# Reading a Nanobody Interface, One Mutation at a Time

The target is a DUF2625 domain-containing protein from Eubacteriales, a family named for a domain of unknown function. The binder is a nanobody, which meets its target mainly through three variable loops. Every structure and outcome here is computed, not measured, so real binding could turn out differently.

Target sequence: MWQQLLELFEKADRPIKISEGDYTRGVYEINEIGASPESVLGAVIVNSCGIVFDNWVFVIGQSSGNYGILNFSEKMNYDSNGLLVVATDIVGGVFALNMGRFAEDQGMVWYFAPDTLEWESLEMKYSGFIAWLTQGDLSGYYSSMKWTDWRKDAESVSFGEGILIYPYLWAKECNIETASKTVVPLSEILRKNDDFSKKFGY

Starting nanobody: EVQLVESGGGLVQAGGSLRLSCAASGSDFSIPELRWYRQAPGKQRELVASIEMDGDTDYVDSVKGRFTISRDNAENTLYLQMNSLKPEDTAVYYCWDSVRYSPGGDYWGQGTQVTVSS

Structure prediction before any mutation:
Amino acid sequence: MWQQLLELFEKADRPIKISEGDYTRGVYEINEIGASPESVLGAVIVNSCGIVFDNWVFVIGQSSGNYGILNFSEKMNYDSNGLLVVATDIVGGVFALNMGRFAEDQGMVWYFAPDTLEWESLEMKYSGFIAWLTQGDLSGYYSSMKWTDWRKDAESVSFGEGILIYPYLWAKECNIETASKTVVPLSEILRKNDDFSKKFGY
Amino acid sequence: EVQLVESGGGLVQAGGSLRLSCAASGSDFSIPELRWYRQAPGKQRELVASIEMDGDTDYVDSVKGRFTISRDNAENTLYLQMNSLKPEDTAVYYCWDSVRYSPGGDYWGQGTQVTVSS
Repeated sequence: MWQQLLELFEKADRPIKISEGDYTRGVYEINEIGASPESVLGAVIVNSCGIVFDNWVFVIGQSSGNYGILNFSEKMNYDSNGLLVVATDIVGGVFALNMGRFAEDQGMVWYFAPDTLEWESLEMKYSGFIAWLTQGDLSGYYSSMKWTDWRKDAESVSFGEGILIYPYLWAKECNIETASKTVVPLSEILRKNDDFSKKFGY
Repeated sequence: EVQLVESGGGLVQAGGSLRLSCAASGSDFSIPELRWYRQAPGKQRELVASIEMDGDTDYVDSVKGRFTISRDNAENTLYLQMNSLKPEDTAVYYCWDSVRYSPGGDYWGQGTQVTVSS
């Protein structure tokens, strides 16, 4: 599986950055989540501490430093009940496998959108999600959340960080081109969005 | 310009069989996830079957044991073998791939009509 994924990544039209994993740790962690080593999810966790797609989407691998597939909820102080968080994006979006949190699309990837403060189904399994990150239309999907020269800002962001947009993406007064952009710990963005989601009844 | 081309549909009596094909013109079909969907008149498009890169398959309950999804990476082709066809299988059948799919976007081809007469 991992070699097939590497071949897919070679065809990509965008940068893909892989942090090498420890095999023994990866095997332990896939067993804890019940993932097959032949699956795409299993291969990503066994072989990596994370994969960054287009400097924008941070796919979670095995535990390393701040967080991994087993400890995301603890490290980010994030309520992942009924979810397996598998990726985040640079502006505080969260991608998770539906493990019972939502009635529809069980086992598919759902996205928490920081501009709406709502969850939506992507109607993709994990393998489809990785393929979409590699060669899909990310520019179209993220068109309202990207700004001129966003690539330059994104290059300075490390795993476990994000760009805090102010005024917030969900606010009517937000203009993405003029809004302030500050690199902060990812947990700060996630906490603010969770707090606002609860305030607004989302 | 990449297009998904479905073929193999037609008119068949109940209990009959059809084999649907899907080819991506000018592209590589080694995409991790491939699917068949169908849409009956006046109904929403529904998932029929999926196949992963590792060969893992999934089916909607109404077709389990009757339909078989498969892929041929050498020919860049996705297949749906449909056996023991029922009138309720009547629909336009569409193929889907995870790379050209855009969440919320319109990505579908023309499809291939399957009509099952009693």

Numbering runs sequentially along each chain, not by an antibody scheme.

In the starting model, the nanobody sits over two target helices and a neighboring stretch, Leu122 to Lys125. In its first loop, Asp28 forms a salt bridge with the target's Lys11, Pro32 rests against Leu8, Ser127 and Ala131, and the side chain of Arg35 hydrogen-bonds to the backbone of Glu123. In the second loop, Glu52 hydrogen-bonds to Ser127, Met53 covers Met1 and Gln4, and Asp58 pairs with Lys125. The third loop brings Val99, Tyr101 and Pro103 to a largely nonpolar area around Leu122, Met124, Ala131 and Trp132.

Each design below changes the parent sequence, meaning the best design so far.

## 1. Met53 and Asp54

This design puts isoleucine in place of Met53 and leucine in place of Asp54, both in the second loop. The pair brings a predicted loss, so the parent sequence stays as it was. Met53 lies against the target's Met1 and Gln4, while Asp54 only grazes Met1, Glu38 and Ser39. The model cannot place either new side chain dependably. Isoleucine is still nonpolar but has a different shape, and leucine removes a charge; the result doesn't show which change hurts.

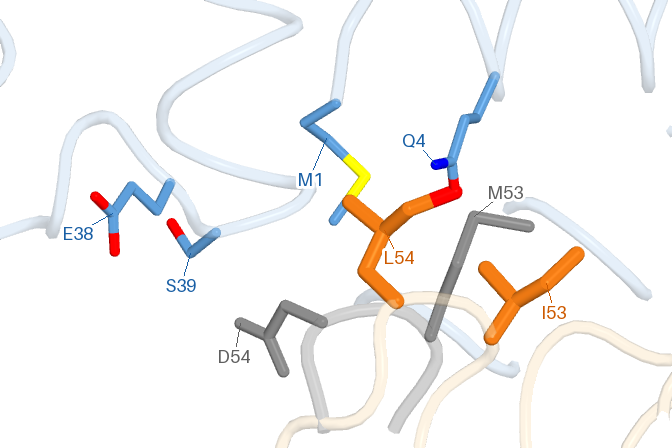
Isoleucine in place of Met53 and leucine in place of Asp54, near the target's Met1, Gln4, Glu38 and Ser39; old side chains are gray, new ones orange and target residues blue. Throughout, dashed lines are the polar contacts of just the one model drawn; only those that persist from model to model count as bonds in the text.

## 2. Ser98 and Asp106

Here proline replaces Ser98 and serine replaces Asp106, both in the third loop. The pair is predicted to be beneficial and becomes the new parent sequence. Ser98 touches only the target's Gly128; Pro98 reaches Met124 as well. A nonpolar ring plausibly suits Met124 better than a small polar side chain does. Neither Asp106 nor Ser106 has a steady target contact, though its share of the gain remains untested. Elsewhere, Ile31 now meets Gln4 and Leu5, while Pro32 and Pro103 give up some of their contacts.

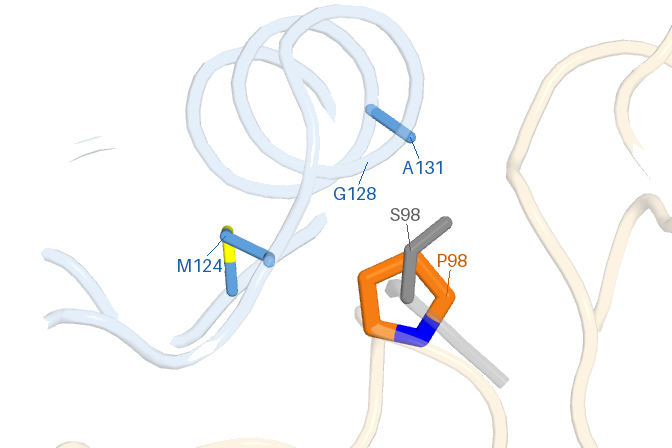
Proline in place of Ser98, near the target's Met124, Gly128 and Ala131.

## 3. Ile31 and Glu33

The next design carries two first-loop mutations, tyrosine in place of Ile31 and lysine in place of Glu33. It suffers a large predicted loss and is set aside. In the parent sequence, Ile31 nestles among the target's Gln4, Leu5 and Leu8, and Glu33 lies along Lys125. Neither replacement has a reliable modelled position. Lysine would bring a positive charge toward another positive charge, a likely problem, but the tyrosine could be equally to blame.

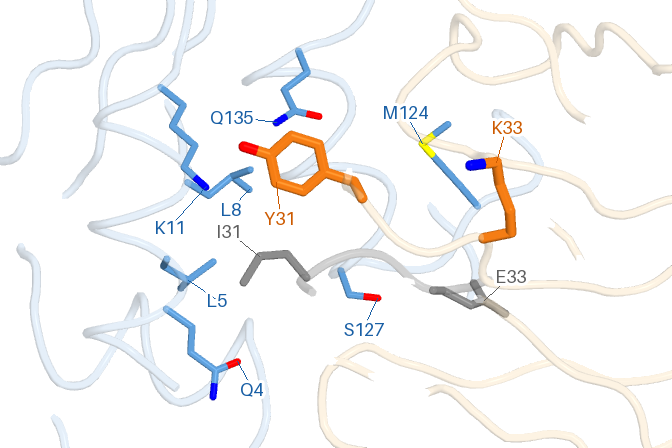
Tyrosine in place of Ile31 and lysine in place of Glu33, laid onto the earlier design's pose, with the target's Gln4, Leu5, Leu8 and Lys125 among the residues drawn.

## 4. Trp96 and Tyr101

Two third-loop aromatics change together: arginine in place of Trp96 and phenylalanine in place of Tyr101. The modelled interaction gets much weaker, and the parent sequence is kept. Trp96 makes only light contact with the target's Glu123 and Met124, whereas Tyr101 lies firmly against Met124. The new side chains have no trustworthy placement. Arginine swaps a broad aromatic surface for a charge, and phenylalanine keeps the ring but drops the hydroxyl. Either change might matter, and the pair cannot separate them.

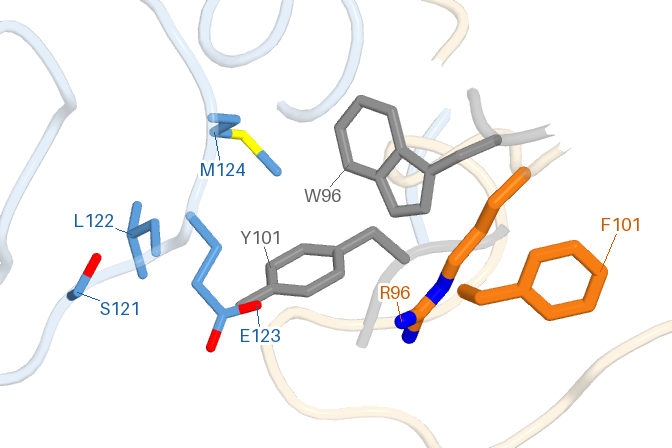
Arginine in place of Trp96 and phenylalanine in place of Tyr101, near the target's Ser121, Leu122, Glu123 and Met124.

## 5. Val99

A single mutation places proline at Val99, next door to the proline already carried at position 98. It is predicted to be strongly deleterious, and Val99 remains. That valine rests on the target's Gln135, a contact the model cannot confidently reproduce with proline. Since proline restricts the backbone, the loop may no longer settle into the same shape.

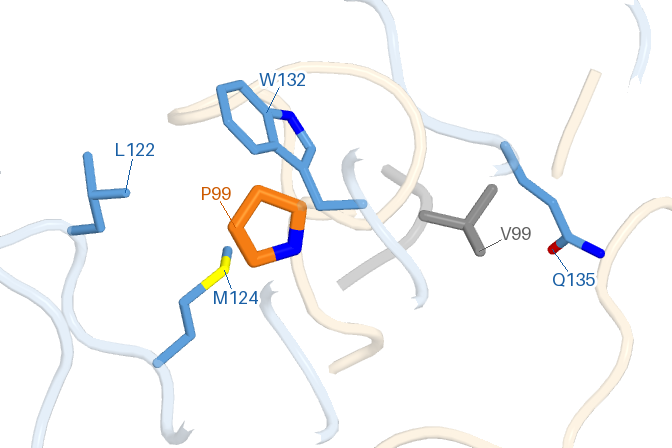
Proline in place of Val99, laid onto the earlier design's pose, near the target's Leu122, Met124, Trp132 and Gln135.

## 6. Glu52 and Tyr101

This design pairs lysine in place of Glu52, in the second loop, with valine in place of Tyr101, in the third. A large predicted loss follows, leaving the parent sequence unchanged. Glu52 hydrogen-bonds to the target's Ser127, and Tyr101 packs against Met124. Neither contact can be confirmed in the new model. Lysine reverses the charge at 52, while valine is much smaller than tyrosine and has no ring. Both are plausible causes, still tangled together.

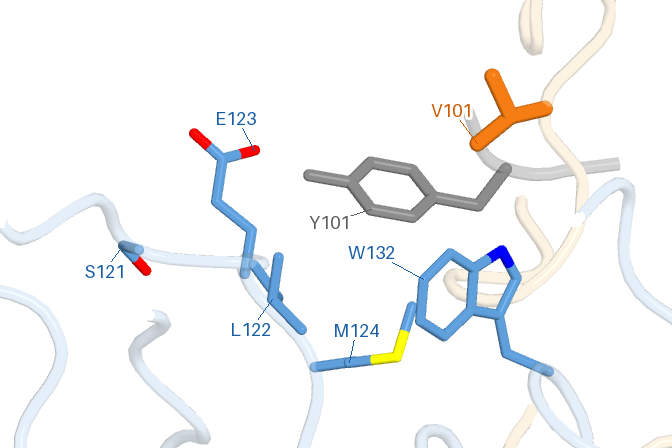
Valine in place of Tyr101, laid onto the earlier design's pose, near the target's Ser121, Leu122, Glu123, Met124 and Trp132.

## 7. Glu33 and Glu52

Now two acidic residues change: glutamine in place of Glu33 and lysine in place of Glu52. The predicted loss is again large, and neither mutation is carried forward. In the parent sequence, Glu33 lies along the target's Lys125 and Glu52 hydrogen-bonds to Ser127; the model places neither substitute with confidence. Together they strip negative charge from the side of the binder facing Lys125, which probably weakens the match.

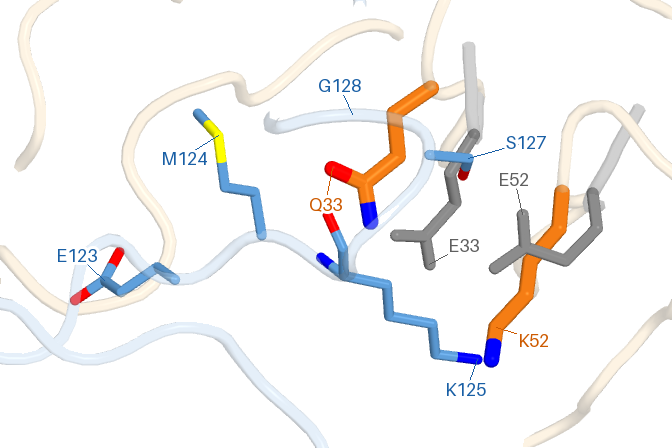
Glutamine in place of Glu33 and lysine in place of Glu52, laid onto the earlier design's pose, near the target's Glu123, Met124, Lys125, Ser127 and Gly128.

## 8. Glu52 alone

Glutamine in place of Glu52 tests a gentler change at the same spot. It too is predicted to be deleterious, though less severely than the pairs containing lysine, and Glu52 stays. Glutamine is close to glutamate in size and can still hydrogen-bond, yet the contact with the target's Ser127 is not dependably modelled. The missing negative charge, with Lys125 nearby, is a reasonable suspect.

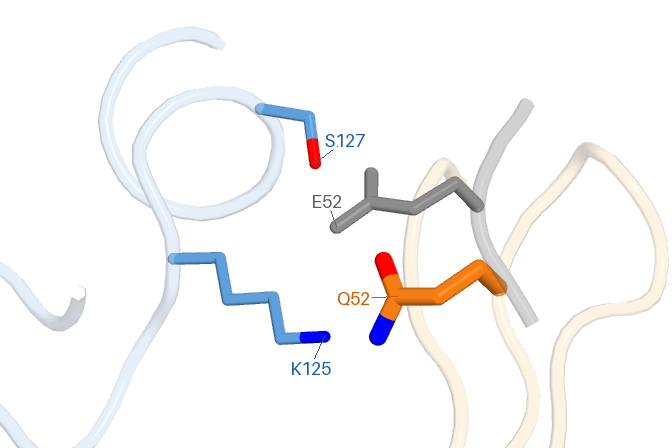
Glutamine in place of Glu52, near the target's Lys125 and Ser127.

## 9. Arg35

Tyrosine in place of Arg35, at the end of the first loop, is predicted to be neutral. With no gain to justify it, the parent sequence keeps arginine. The Arg35 side chain hydrogen-bonds to the backbone of the target's Glu123; Tyr35 bonds instead to the backbone of Lys125. The whole pose shifts as well. Glu33 gains hydrogen bonds to Ser127 and the Gly128 backbone, and the binder's Ser50 gains one to Lys125, but Asp28 loses its salt bridge with Lys11 and Ile31 loses Gln4 and Leu5. These exchanges may roughly cancel.

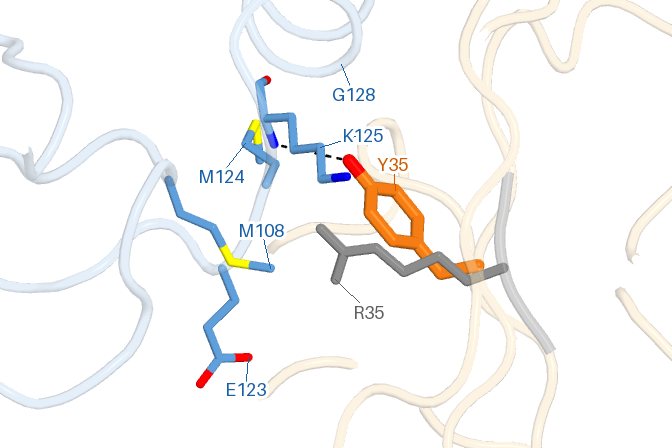
Tyrosine in place of Arg35, near the target's Met108, Glu123, Met124, Lys125 and Gly128.

## 10. Arg35 again

Glutamine in place of Arg35 gives a predicted loss, and arginine is retained. No confident replacement appears for the arginine's bond to the Glu123 backbone. Glutamine is polar and could in principle hydrogen-bond too, so the contacts alone don't explain why it fares worse than tyrosine.

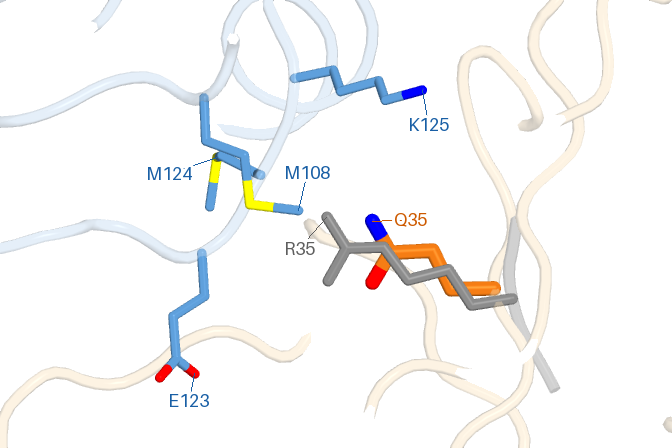
Glutamine in place of Arg35, near the target's Met108, Glu123, Met124 and Lys125.

## 11. Asp54 and Pro98

This design combines asparagine in place of Asp54, in the second loop, with leucine in place of Pro98, in the third. It takes a large predicted loss and is dropped. Asp54 has no steady target contact, whereas Pro98 covers the target's Met124 and Gly128. Leucine is also nonpolar, so greasiness alone evidently doesn't secure this design. The model leaves both new side chains uncertain, and the pair doesn't reveal which one does the damage.

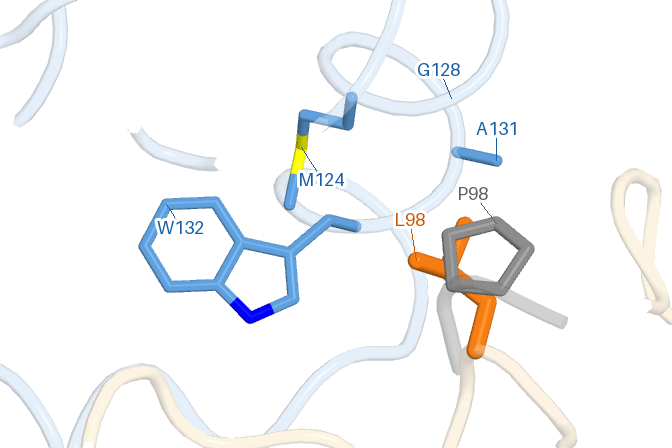
Leucine in place of Pro98, near the target's Met124, Gly128, Ala131 and Trp132.

## 12. Ser30

Threonine in place of Ser30, in the first loop, is a small change that adds one methyl group. It brings a predicted gain and joins the parent sequence. Its own contacts say little: Ser30 brushes the target's Gln4, and Thr30 brushes Lys11. Farther away, Pro103 regains its packing against Met124. Why so slight a local change helps is not clear from the contacts.

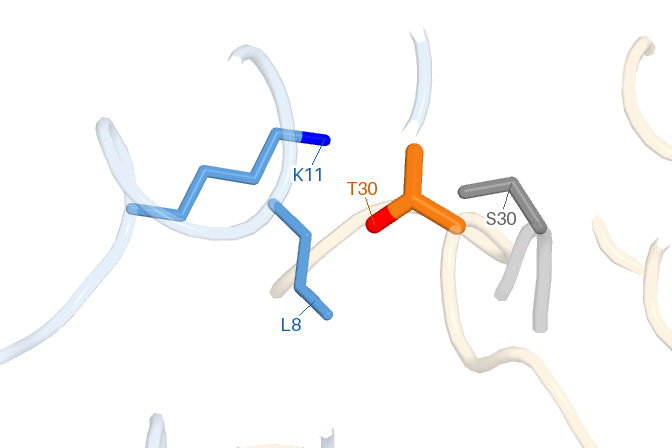
Threonine in place of Ser30, near the target's Leu8 and Lys11.

## 13. Pro32

Glycine in place of Pro32 removes a first-loop side chain that rests on the target's Leu8, Ser127 and Ala131. Even so, the predicted effect is neutral, and proline stays in the parent sequence. Gly32 only skims Ser127 and Gly128, but Glu33 gains a salt bridge with Lys125. That new charge pairing may offset the lost nonpolar contact.

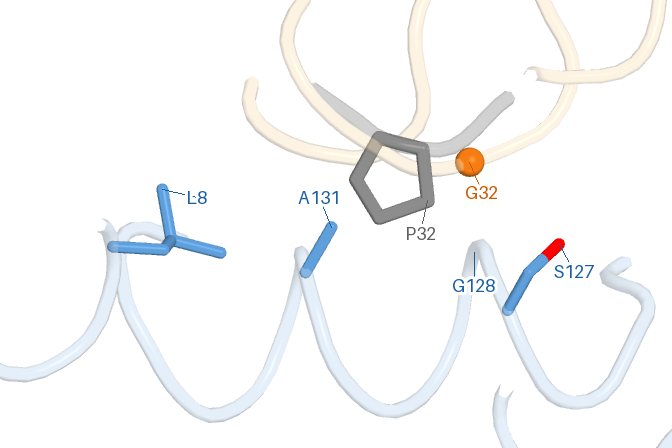
Glycine in place of Pro32, near the target's Leu8, Ser127, Gly128 and Ala131.

## 14. Pro103

Leucine in place of Pro103, late in the third loop, makes the modelled interaction stronger and is carried forward. Pro103 touches the target's Leu122, Met124, Trp132 and Tyr141; Leu103 keeps only Tyr141. The gains lie elsewhere: Glu33 forms a salt bridge with Lys125, the Tyr101 side chain hydrogen-bonds to the Ser121 backbone, and the backbone of Asp28 hydrogen-bonds to Gln135. Leucine's more flexible side chain may let the surrounding contacts settle better.

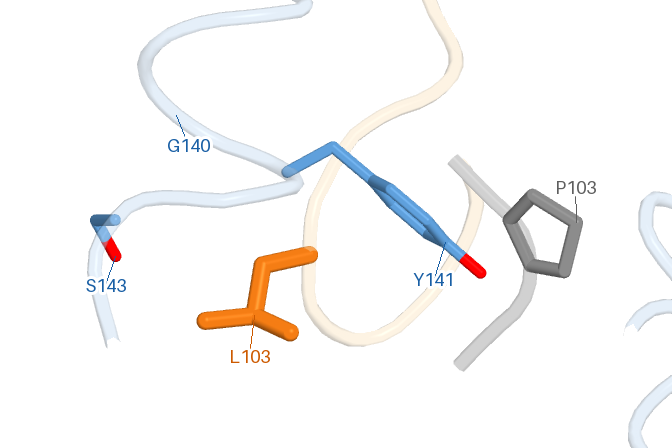
Leucine in place of Pro103, with the old binder laid onto the new pose, near the target's Gly140, Tyr141 and Ser143.

## 15. Ile31 alone

Phenylalanine in place of Ile31 keeps the first-loop position nonpolar but makes it larger and aromatic. A large predicted loss results, so isoleucine remains. Phe31 still meets the target's Leu5 and Leu8 and adds Met1, Val40 and Ser127, but it gives up Gln4, and Asp28 loses its contact with Leu8. More neighbors do not mean a better fit here; the extra bulk may disturb the surroundings.

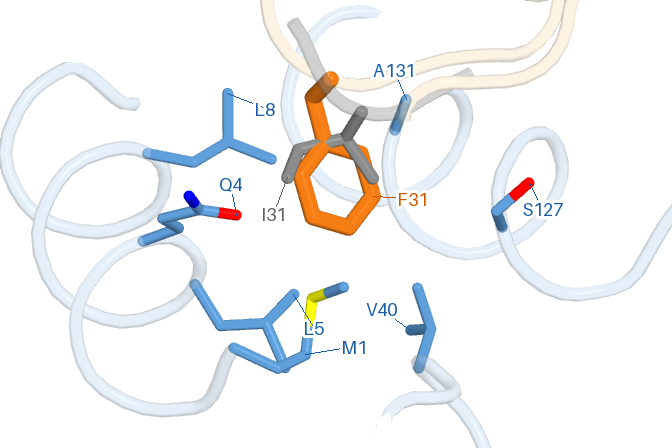
Phenylalanine in place of Ile31, near the target's Met1, Gln4, Leu5, Leu8, Val40, Ser127 and Ala131.

## 16. Pro98 alone

Leucine in place of Pro98 appears here without a partner. It is predicted to be strongly deleterious, and the parent sequence keeps its proline. Pro98 packs on the target's Met124 and Gly128, while the leucine has no dependable placement. Both residues are nonpolar, so proline's rigidity is a plausible advantage at this spot.

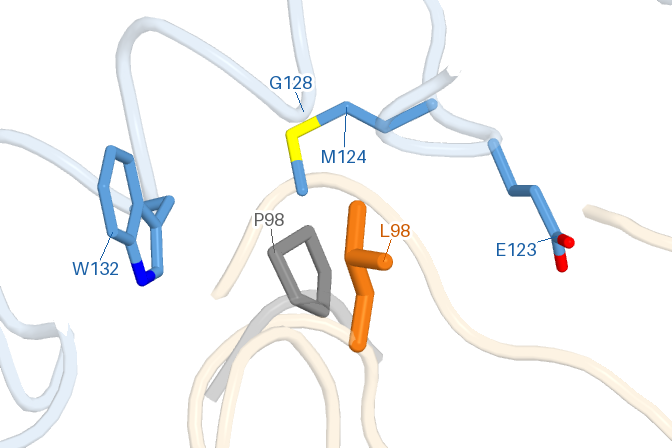
Leucine in place of Pro98, near the target's Glu123, Met124, Gly128 and Trp132.

## The final design

The best design carries Thr30, Pro98, Leu103 and Ser106, and is predicted to be a large improvement on the start. Its modelled interface earns moderate confidence.

Final nanobody: EVQLVESGGGLVQAGGSLRLSCAASGSDFTIPELRWYRQAPGKQRELVASIEMDGDTDYVDSVKGRFTISRDNAENTLYLQMNSLKPEDTAVYYCWDPVRYSLGGSYWGQGTQVTVSS

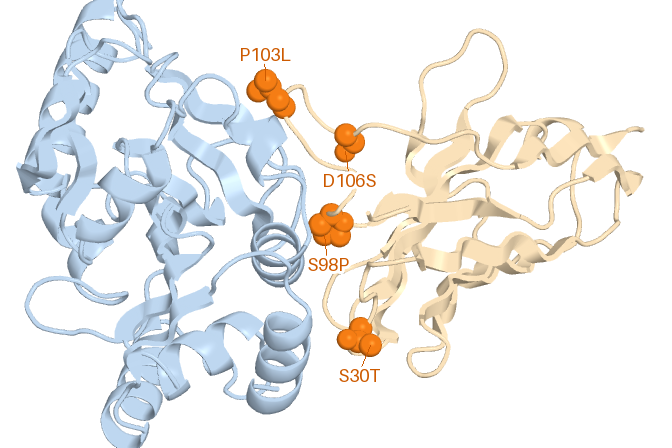
The whole final complex, with the target in pale blue, the binder in pale orange and the side chains that differ from the start as orange spheres.

## What this target wants from a binder

The predictions favor a compact nonpolar residue at 31, facing the target's Gln4, Leu5 and Leu8. Isoleucine fits; phenylalanine alone is costly, and tyrosine fails in a pair. Nearby, Asp28 pairs with Lys11 in the final model, though no mutation tests it.

Around Lys125, they favor negative charge. Glu33 and Glu52 both form salt bridges with it in the final model. Losing the charge at 52 is harmful by itself, while the evidence at 33 comes only from pairs. Lysine is best avoided at both.

In the third loop, proline suits 98 but not 99, where valine rests on Gln135. Tyr101 should probably stay: in the final model it spans Leu122, Met124, Trp132 and Tyr141, and both designs that replace it do badly, though each carries a second mutation. The same doubt covers Trp96. Leucine at 103 is favored, facing Tyr141.

Some positions are more forgiving. Arg35 tolerates tyrosine but not glutamine, and Pro32 tolerates glycine. Threonine at 30 helps for reasons the contacts leave open, and Ser106 has no proven benefit of its own. At 53, methionine against Met1 remains the safer choice, since its only tested replacement came in a losing pair.